# Substitutions in a minibinder against an HPr family phosphocarrier

The target is an HPr family phosphocarrier from Bacillota.

Target sequence: MIVRELEVLNELGFHSRVACRITRSAGEFQSSVHVKKNGQSFDLKNVTGVMMANAKHGDVVTVEIEGPDEEAAAAAMEKLFAEKFGER

Starting binder, 72 residues: MDDEEEDEEVLMELFKNMAKQGIYSEKSIKFVVKKLKEQFGKDLIYKAAEKLAKNFSPELGKLIIEALKKIQ

Structure prediction before any mutation:
């Protein structure tokens, strides 16, 4: 299991368009991908889960990745967050 | 393509993900629809939900439409 602390850098946070981008990326991997926020766990392969996590600009979330391709999935999540999900 | 077409495609992708995952409830649908209304407007959500009901998931499409009717 890989654990990463990732900051939400885009201005609008986890809104619907970002939720689609996150789930598309996470869905490419066999590993489970979850974000932990406020004692709750949200599946990043489920668009409803991403939106319910409701992370905001400046939030630091704990992303947990576990599975056969966990290293690739973690690298993809790190890149996606760092790139602001393709937003400003 | 114009912003309305792109927005409709985002809504369809979101709804298809919900349908494929099969993990939704009245509570989660209500939450999602409420959040989408903040970004997309009711008419576009309705249009996408009708397309979803017709072409992909009649069950989820109907639930989204019902939730949308209950939200102003």
């Amino acid at each position: 299991m890989i654990v990463r602390e990732l900051e939400v850098l885009n201005e609008l946070g986890f809104h619907s368009r970002v939720a689609c981008r996150i789930t598309r990326s996470a869905g490419e991997f066999q590993s489970s991908v979850h974000v932990k926020k406020n004692g709750q766990s949200f599946d990043l392969k489920n668009v409803t889960g991403v939106m319910m996590a409701n992370a905001k600009h400046g939030d630091v979330v704990t992303v947990e990745i576990e599975g056969p391709d966990e290293e690739a999935a973690a690298a993809a999540m790190e890149k996606l967050f760092a790139e602001k999900f393709g937003e400003r | 393509m114009d912003d309305e077409e792109e927005d409709e495609e985002v809504l369809m992708e979101l709804f298809k993900n919900m349908a494929k995952q099969g993990i939704y409830s009245e509570k989660s649908i209500k939450f999602v629809v409420k959040k989408l209304k903040e970004q997309f407007g009711k008419d576009l959500i309705y249009k996408a939900a009708e397309k979803l009901a017709k072409n992909f998931s009649p069950e989820l499409g109907k639930l989204i439409i019902e939730a949308l009717k209950k939200i102003q």

All structures and outcomes discussed here come from computation, not measurement.

## The site

One helical stretch of the target presents Ser16, Arg17, Ala19, Cys20, Thr23 and Arg24. Another presents the largely nonpolar Val47, Thr48, Met51 and Met52. Target loops add Phe14, His15, Lys45, Asn46 and Asn54.

In the binder's first helix, Asp7 and Glu13 form salt bridges with target Arg17 and Arg24, respectively. Binder Val10 rests on target Arg17, Leu14 lies against target Ser16, Cys20 and Val47, and Asn17 hydrogen-bonds to the target backbone at Val47. In the binder's second helix, Phe31, Val32 and Lys35 cover target Thr48, Met51 and Met52, while Gln39 hydrogen-bonds to target Ser16.

Every substitution is in the binder. Each mutant is made from, and compared with, the best design so far, called the incumbent.

## Gln10, Phe18 and Thr32

With glutamine in place of Val10, phenylalanine in place of Met18 and threonine in place of Val32, the mutant ranks worse. In the incumbent, the valines lean on target Arg17 and Thr48, and the methionine only grazes target Val47 and Thr48. The mutant cannot be placed reliably on the target, so added polarity and added bulk both remain possible causes.

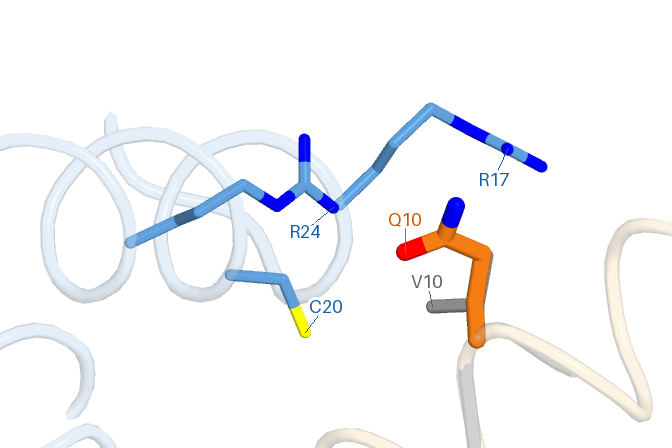
Glutamine (orange) in place of Val10 (gray), overlaid on the incumbent's pose, with target Arg17, Cys20 and Arg24 in blue. Only one of the repeated predictions is pictured each time, with dashes for its possible hydrogen bonds; the text goes by what most predictions agree on, which may be fewer bonds.

## Val6 and Gln13

Valine in place of Glu6 and glutamine in place of Glu13 have a negative predicted effect. Binder Glu6 has no lasting contact, but Glu13 pairs with target Arg24, and a neutral amide cannot keep that salt bridge. This is a plausible cause, although the substitutions come together and the mutant's binding geometry is uncertain.

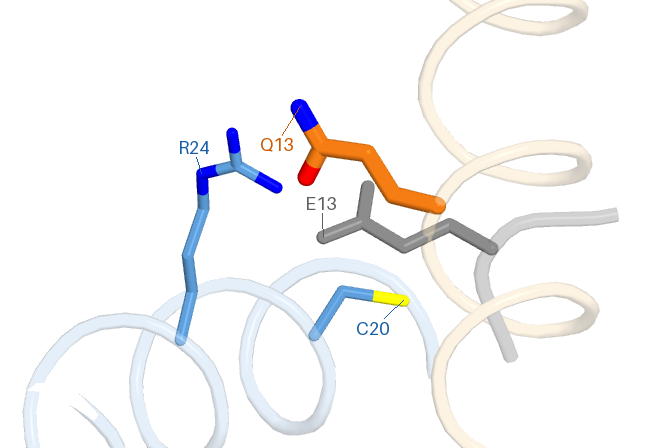
Glutamine in place of Glu13, beside target Cys20 and Arg24.

## Glu39

Glutamate in place of Gln39 ranks better. It keeps the hydrogen bond to target Ser16, adds one to that residue's backbone, and fits against target His15 and Ser16. The serine begins a helix, where exposed backbone NH groups often welcome a negative charge, which may explain the gain. This mutant becomes the incumbent.

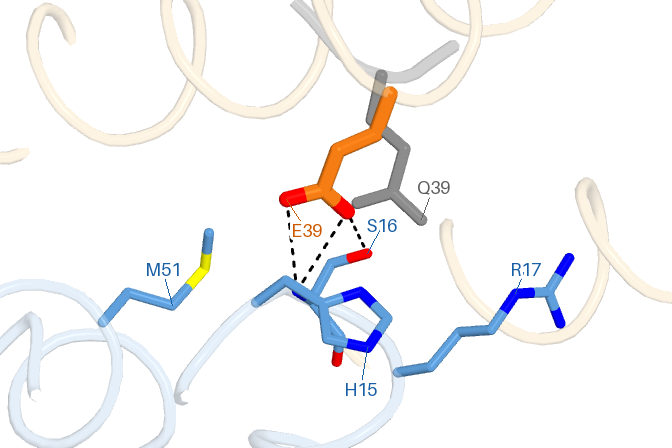
Glutamate in place of Gln39, with target His15, Ser16, Arg17 and Met51.

## His31

Histidine in place of Phe31 ranks lower. The phenylalanine lies against target Met52 and Asn54, whereas histidine retains only the methionine. Binder Lys35 gains a hydrogen bond to target Asn54, apparently without compensating. A smaller, more polar ring probably covers this surface less well.

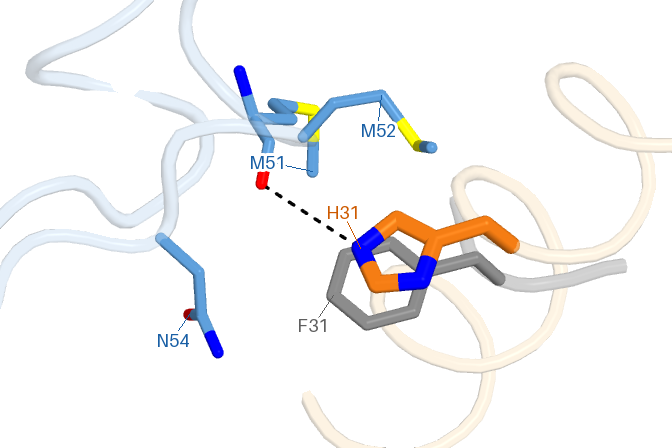
Histidine in place of Phe31, near target Met51, Met52 and Asn54.

## Leu17

With leucine in place of Asn17, the ranking is essentially unchanged. Asparagine hydrogen-bonds to the target backbone at Lys45 and Val47; leucine trades those bonds for packing against target Cys20, Thr23 and Val47. Elsewhere, binder Gln21 bonds to the backbone of target Val47 and binder Ile23 meets target Thr48, but binder Phe40 leaves target Ser16. Gains and losses seem to cancel, and Asn17 stays.

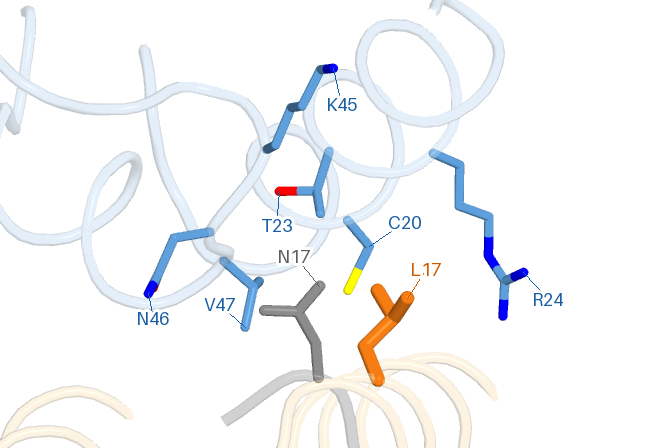
Leucine in place of Asn17, among target residues including Cys20, Thr23, Lys45 and Val47.

## Arg35

Arginine in place of Lys35 has a roughly neutral predicted effect. The lysine rests on target Met51, close to the like charge of target Lys56. Arginine keeps that packing and hydrogen-bonds to target Asn54 and the target backbone at Phe14 and Met51. The contacts do not explain the lack of benefit, and the incumbent stands.

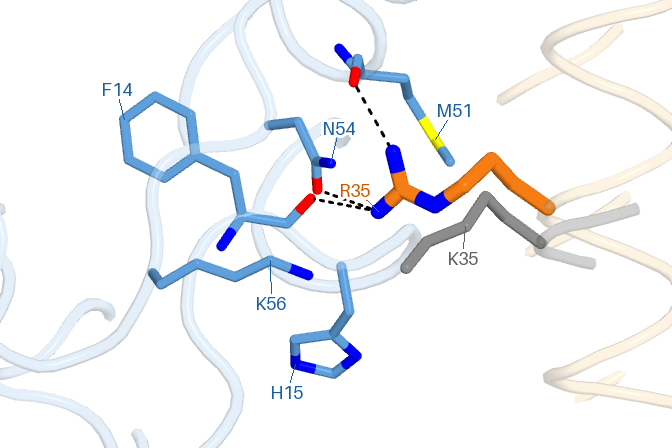
Arginine in place of Lys35, with target Phe14, His15, Met51, Asn54 and Lys56.

## Tyr40

Tyrosine in place of Phe40 makes a better predicted binder. Both rings reach from the second helix to target Ser16, but tyrosine's hydroxyl also allows a hydrogen bond to it. That bond presumably outweighs the packing that binder Glu39 loses against the same serine. Tyr40 is carried forward.

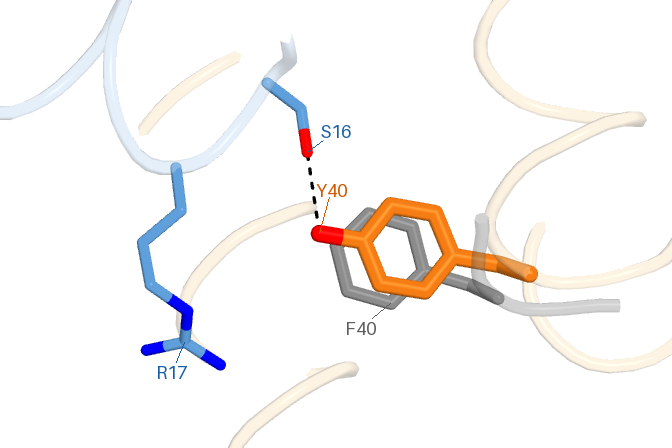
Tyrosine in place of Phe40, beside target Ser16 and Arg17.

## Met23 and Asn39

The mutant with methionine in place of Ile23 and asparagine in place of Glu39 ranks far worse. Binder Ile23, in a loop, only brushes target Asn46 and Thr48, while Glu39 hydrogen-bonds to target Ser16. Losing both charge and reach at position 39 is a likely cost, but there is no dependable model of this complex and Met23 may contribute.

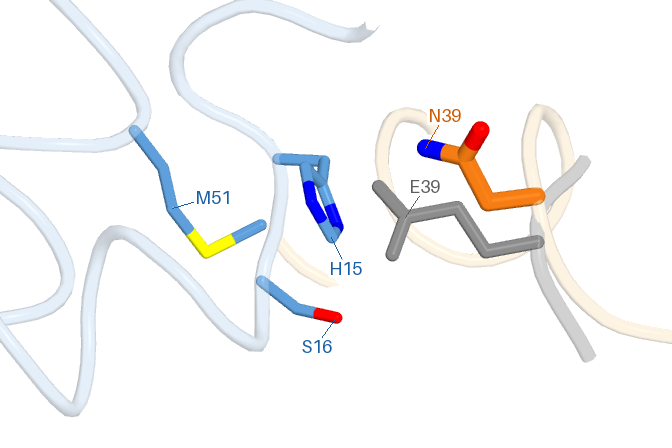
Asparagine in place of Glu39, with target His15, Ser16 and Met51.

## Phe14, Tyr31 and Asp39

Together, phenylalanine in place of Leu14, tyrosine in place of Phe31 and aspartate in place of Glu39 rank higher. Where leucine touches target Ser16 and Val47, phenylalanine also reaches Ala19, Cys20 and Met51. Binder Tyr31 gives up target Asn54, lies against target Met51 and Met52, and hydrogen-bonds to the Met51 backbone. Binder Lys35 also gains contact with that methionine.

The shorter Asp39, however, hardly reaches target His15 and Ser16. The aromatic substitutions may therefore be masking a loss, though none of the three is tested alone. All enter the incumbent.

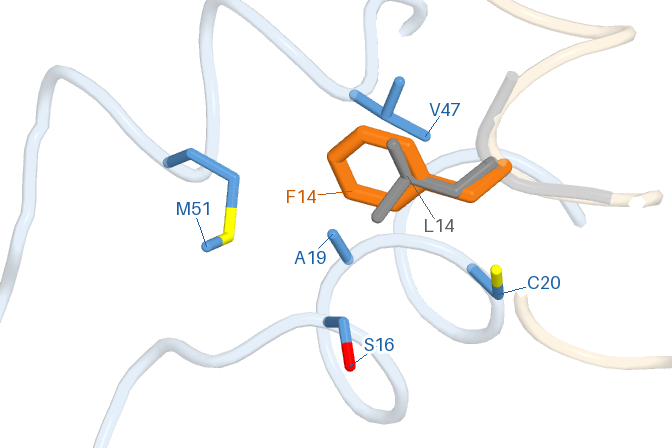
Phenylalanine in place of Leu14, facing target Ser16, Ala19, Cys20, Val47 and Met51.

## Asn14 and Gln39

The predicted effect of asparagine in place of Phe14 and glutamine in place of Asp39 is strongly negative. No trustworthy arrangement of the complex emerges. Since binder Asp39 makes little contact, suspicion falls mainly on position 14, where a small amide replaces the ring covering a mostly nonpolar target patch.

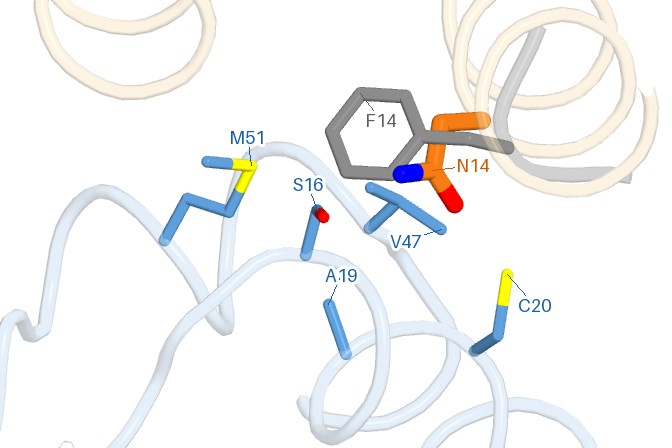
Asparagine in place of binder Phe14, with target Ser16, Ala19, Cys20, Val47 and Met51.

## Lys24 and Arg35

Lysine in place of Tyr24, combined with arginine in place of Lys35, ranks better. Neither residue at binder loop position 24 holds a contact with the target. Arg35 again supplements packing on target Met51 with hydrogen bonds to target Asn54 and the target backbone at Phe14 and Met51. Binder Gln21 gains a bond to the backbone of target Lys45, and binder Asp39 one to target Ser16.

Because arginine alone is neutral in an earlier incumbent, the gain may depend on Lys24 or on the intervening substitutions. Both new residues are kept.

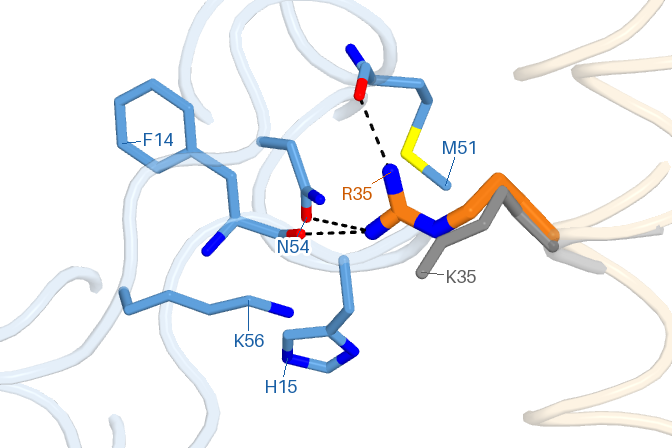
Arginine in place of Lys35, near target Phe14, His15, Met51, Asn54 and Lys56.

## Trp14 and Pro39

Tryptophan in place of Phe14 and proline in place of Asp39 give a much poorer predicted binder. Its position on the target is unresolved. Proline cannot reproduce aspartate's hydrogen bond to target Ser16 and may distort the binder's second helix, while tryptophan may be too bulky for the patch that phenylalanine covers.

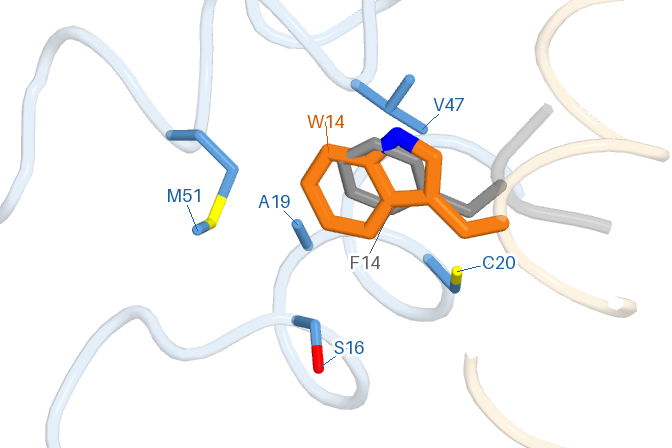
Tryptophan in place of binder Phe14, with target Ser16, Ala19, Cys20, Val47 and Met51.

## Lys39

Lysine in place of Asp39 ranks far lower. The hydrogen bond to target Ser16 disappears, and a positive charge arrives near target Arg17. The disturbance spreads: binder Asn17 loses its bonds to the target backbone, binder Tyr40 loses its packing, and binder Arg35 sits near the like charge of target Lys56. New contacts from binder Val10 and Gln21 do not make up for this. As a single substitution, it is good evidence that the site disfavors a positive side chain here.

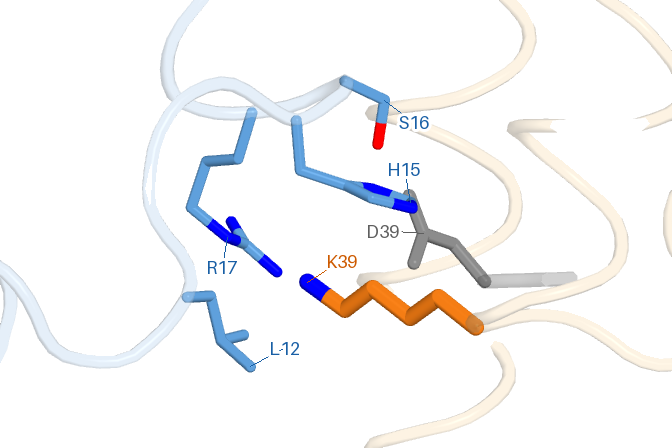
Lysine in place of Asp39, near target Leu12, His15, Ser16 and Arg17.

## Ala32 and Phe35

With alanine in place of Val32 and phenylalanine in place of Arg35, the predicted effect is sharply negative. Position 32 shifts its contact from target Thr48 to Met51. Binder Phe35 lies against target His15, Ser16 and Met51 but cannot supply arginine's hydrogen bonds. Binder Gln21 and Tyr31 also lose their bonds to the target backbone, and Tyr40 its packing. The new packing seems a poor exchange for this polar network.

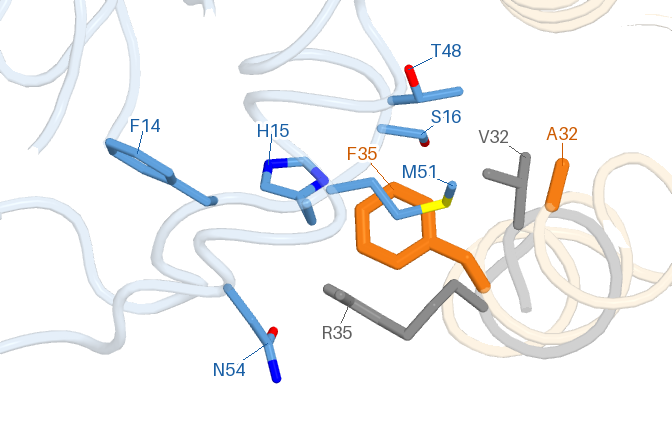
Phenylalanine in place of Arg35 and alanine in place of Val32, with target Phe14, His15, Ser16, Thr48, Met51 and Asn54.

## Asn21 and Glu39

The mutant carrying asparagine in place of Gln21 and glutamate in place of Asp39 ranks higher. In the first helix, the shorter amide preserves the bond to the backbone of target Lys45 and the contact with target Asn46. The longer acid keeps the bond to target Ser16, reaches its backbone too, and settles against target His15 and Ser16. Extra reach is the likelier explanation, though Asn21 may help. Both are retained.

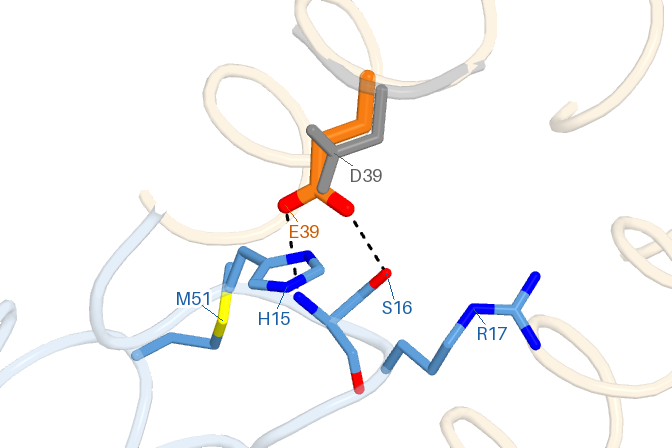
Glutamate in place of Asp39, beside target His15, Ser16, Arg17 and Met51.

## Arg18, Asn31 and Arg39

Arginine in place of Met18, asparagine in place of Tyr31 and arginine in place of Glu39 together rank much worse. Binder Met18 is marginal to the interface, but the other substitutions remove the ring on target Met52 and reverse the charge beside target Ser16. The reversal recalls Lys39, although without a reliable model of the complex the cause remains conjecture.

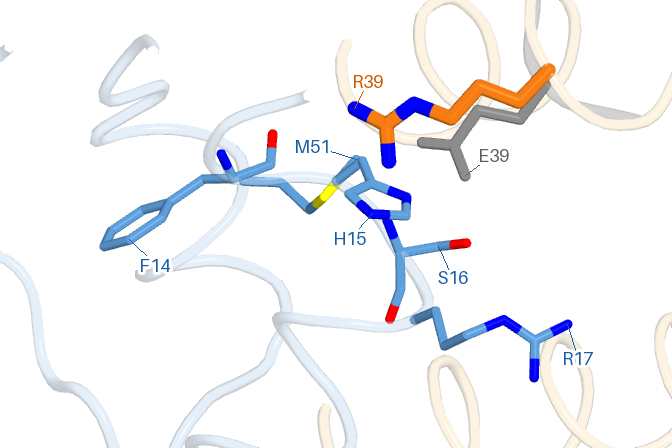
Arginine in place of Glu39, overlaid on the incumbent's pose, with target Phe14, His15, Ser16, Arg17 and Met51.

## Ser13, Trp14 and Lys35

Serine in place of Glu13, tryptophan in place of Phe14 and lysine in place of Arg35 yield a far poorer predicted binder. Serine reduces the salt bridge with target Arg24 to a hydrogen bond, and lysine holds none of arginine's contacts. Tryptophan touches the same target residues as phenylalanine. Binder Asn21 and Val32 lose packing, and Tyr31 loses its bond to the target backbone. The larger ring may displace its neighbors, but its effect cannot be separated from the polar losses.

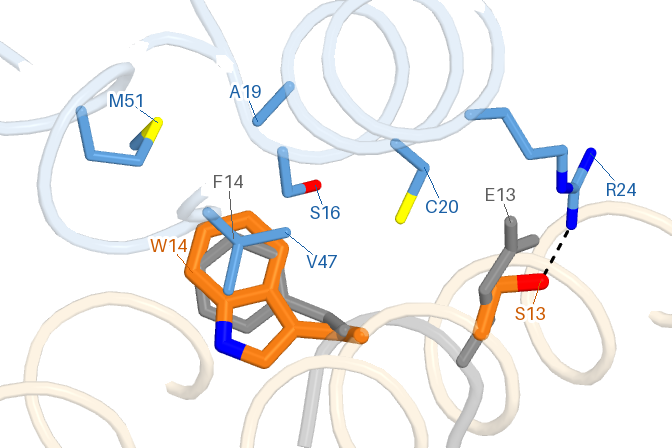
Tryptophan in place of binder Phe14 and serine in place of Glu13, with target Ser16, Ala19, Cys20, Arg24, Val47 and Met51.

## The final design

The best design overall is the incumbent formed when Asn21 and Glu39 enter together. It differs from the start at binder Phe14, Asn21, Lys24, Tyr31, Arg35, Glu39 and Tyr40. It ranks far better than the starting design, and its interface is predicted with confidence.

Final sequence: MDDEEEDEEVLMEFFKNMAKNGIKSEKSIKYVVKRLKEEYGKDLIYKAAEKLAKNFSPELGKLIIEALKKIQ

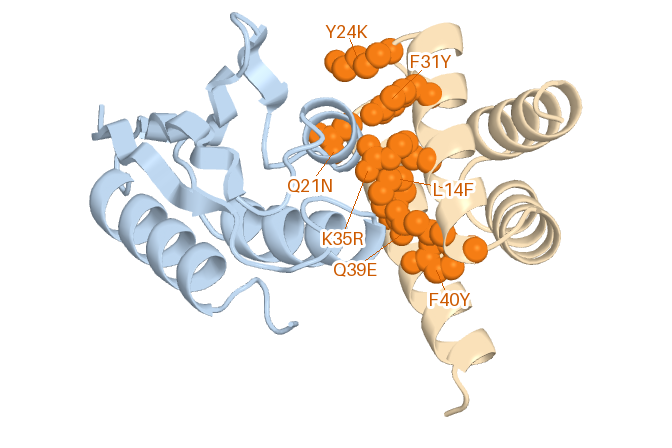
The whole final complex, with the target pale blue, the binder pale orange and side chains that differ from the start as orange spheres.

## What this target wants from a binder

The predictions favor an acid at binder position 39, preferably glutamate, which reaches the backbone of target Ser16, and tyrosine at 40 to bond with the same serine. Single substitutions support both choices.

They also favor phenylalanine at binder position 14, over target Ala19, Cys20, Val47 and Met51, along with tyrosine at 31 and arginine at 35 to combine packing with bonds to the target backbone. These preferences rest on combined substitutions. Around this core, the best design keeps acids at 7 and 13 facing target Arg17 and Arg24, valines at 10 and 32, and amides at 17 and 21 along target Lys45 to Val47, although leucine does about as well at 17.

The predictions argue most directly against a positive charge at binder position 39 and histidine at 31. With less certainty, they discourage asparagine or tryptophan at 14, asparagine or proline at 39, phenylalanine at 35, and removal of the acid at 13.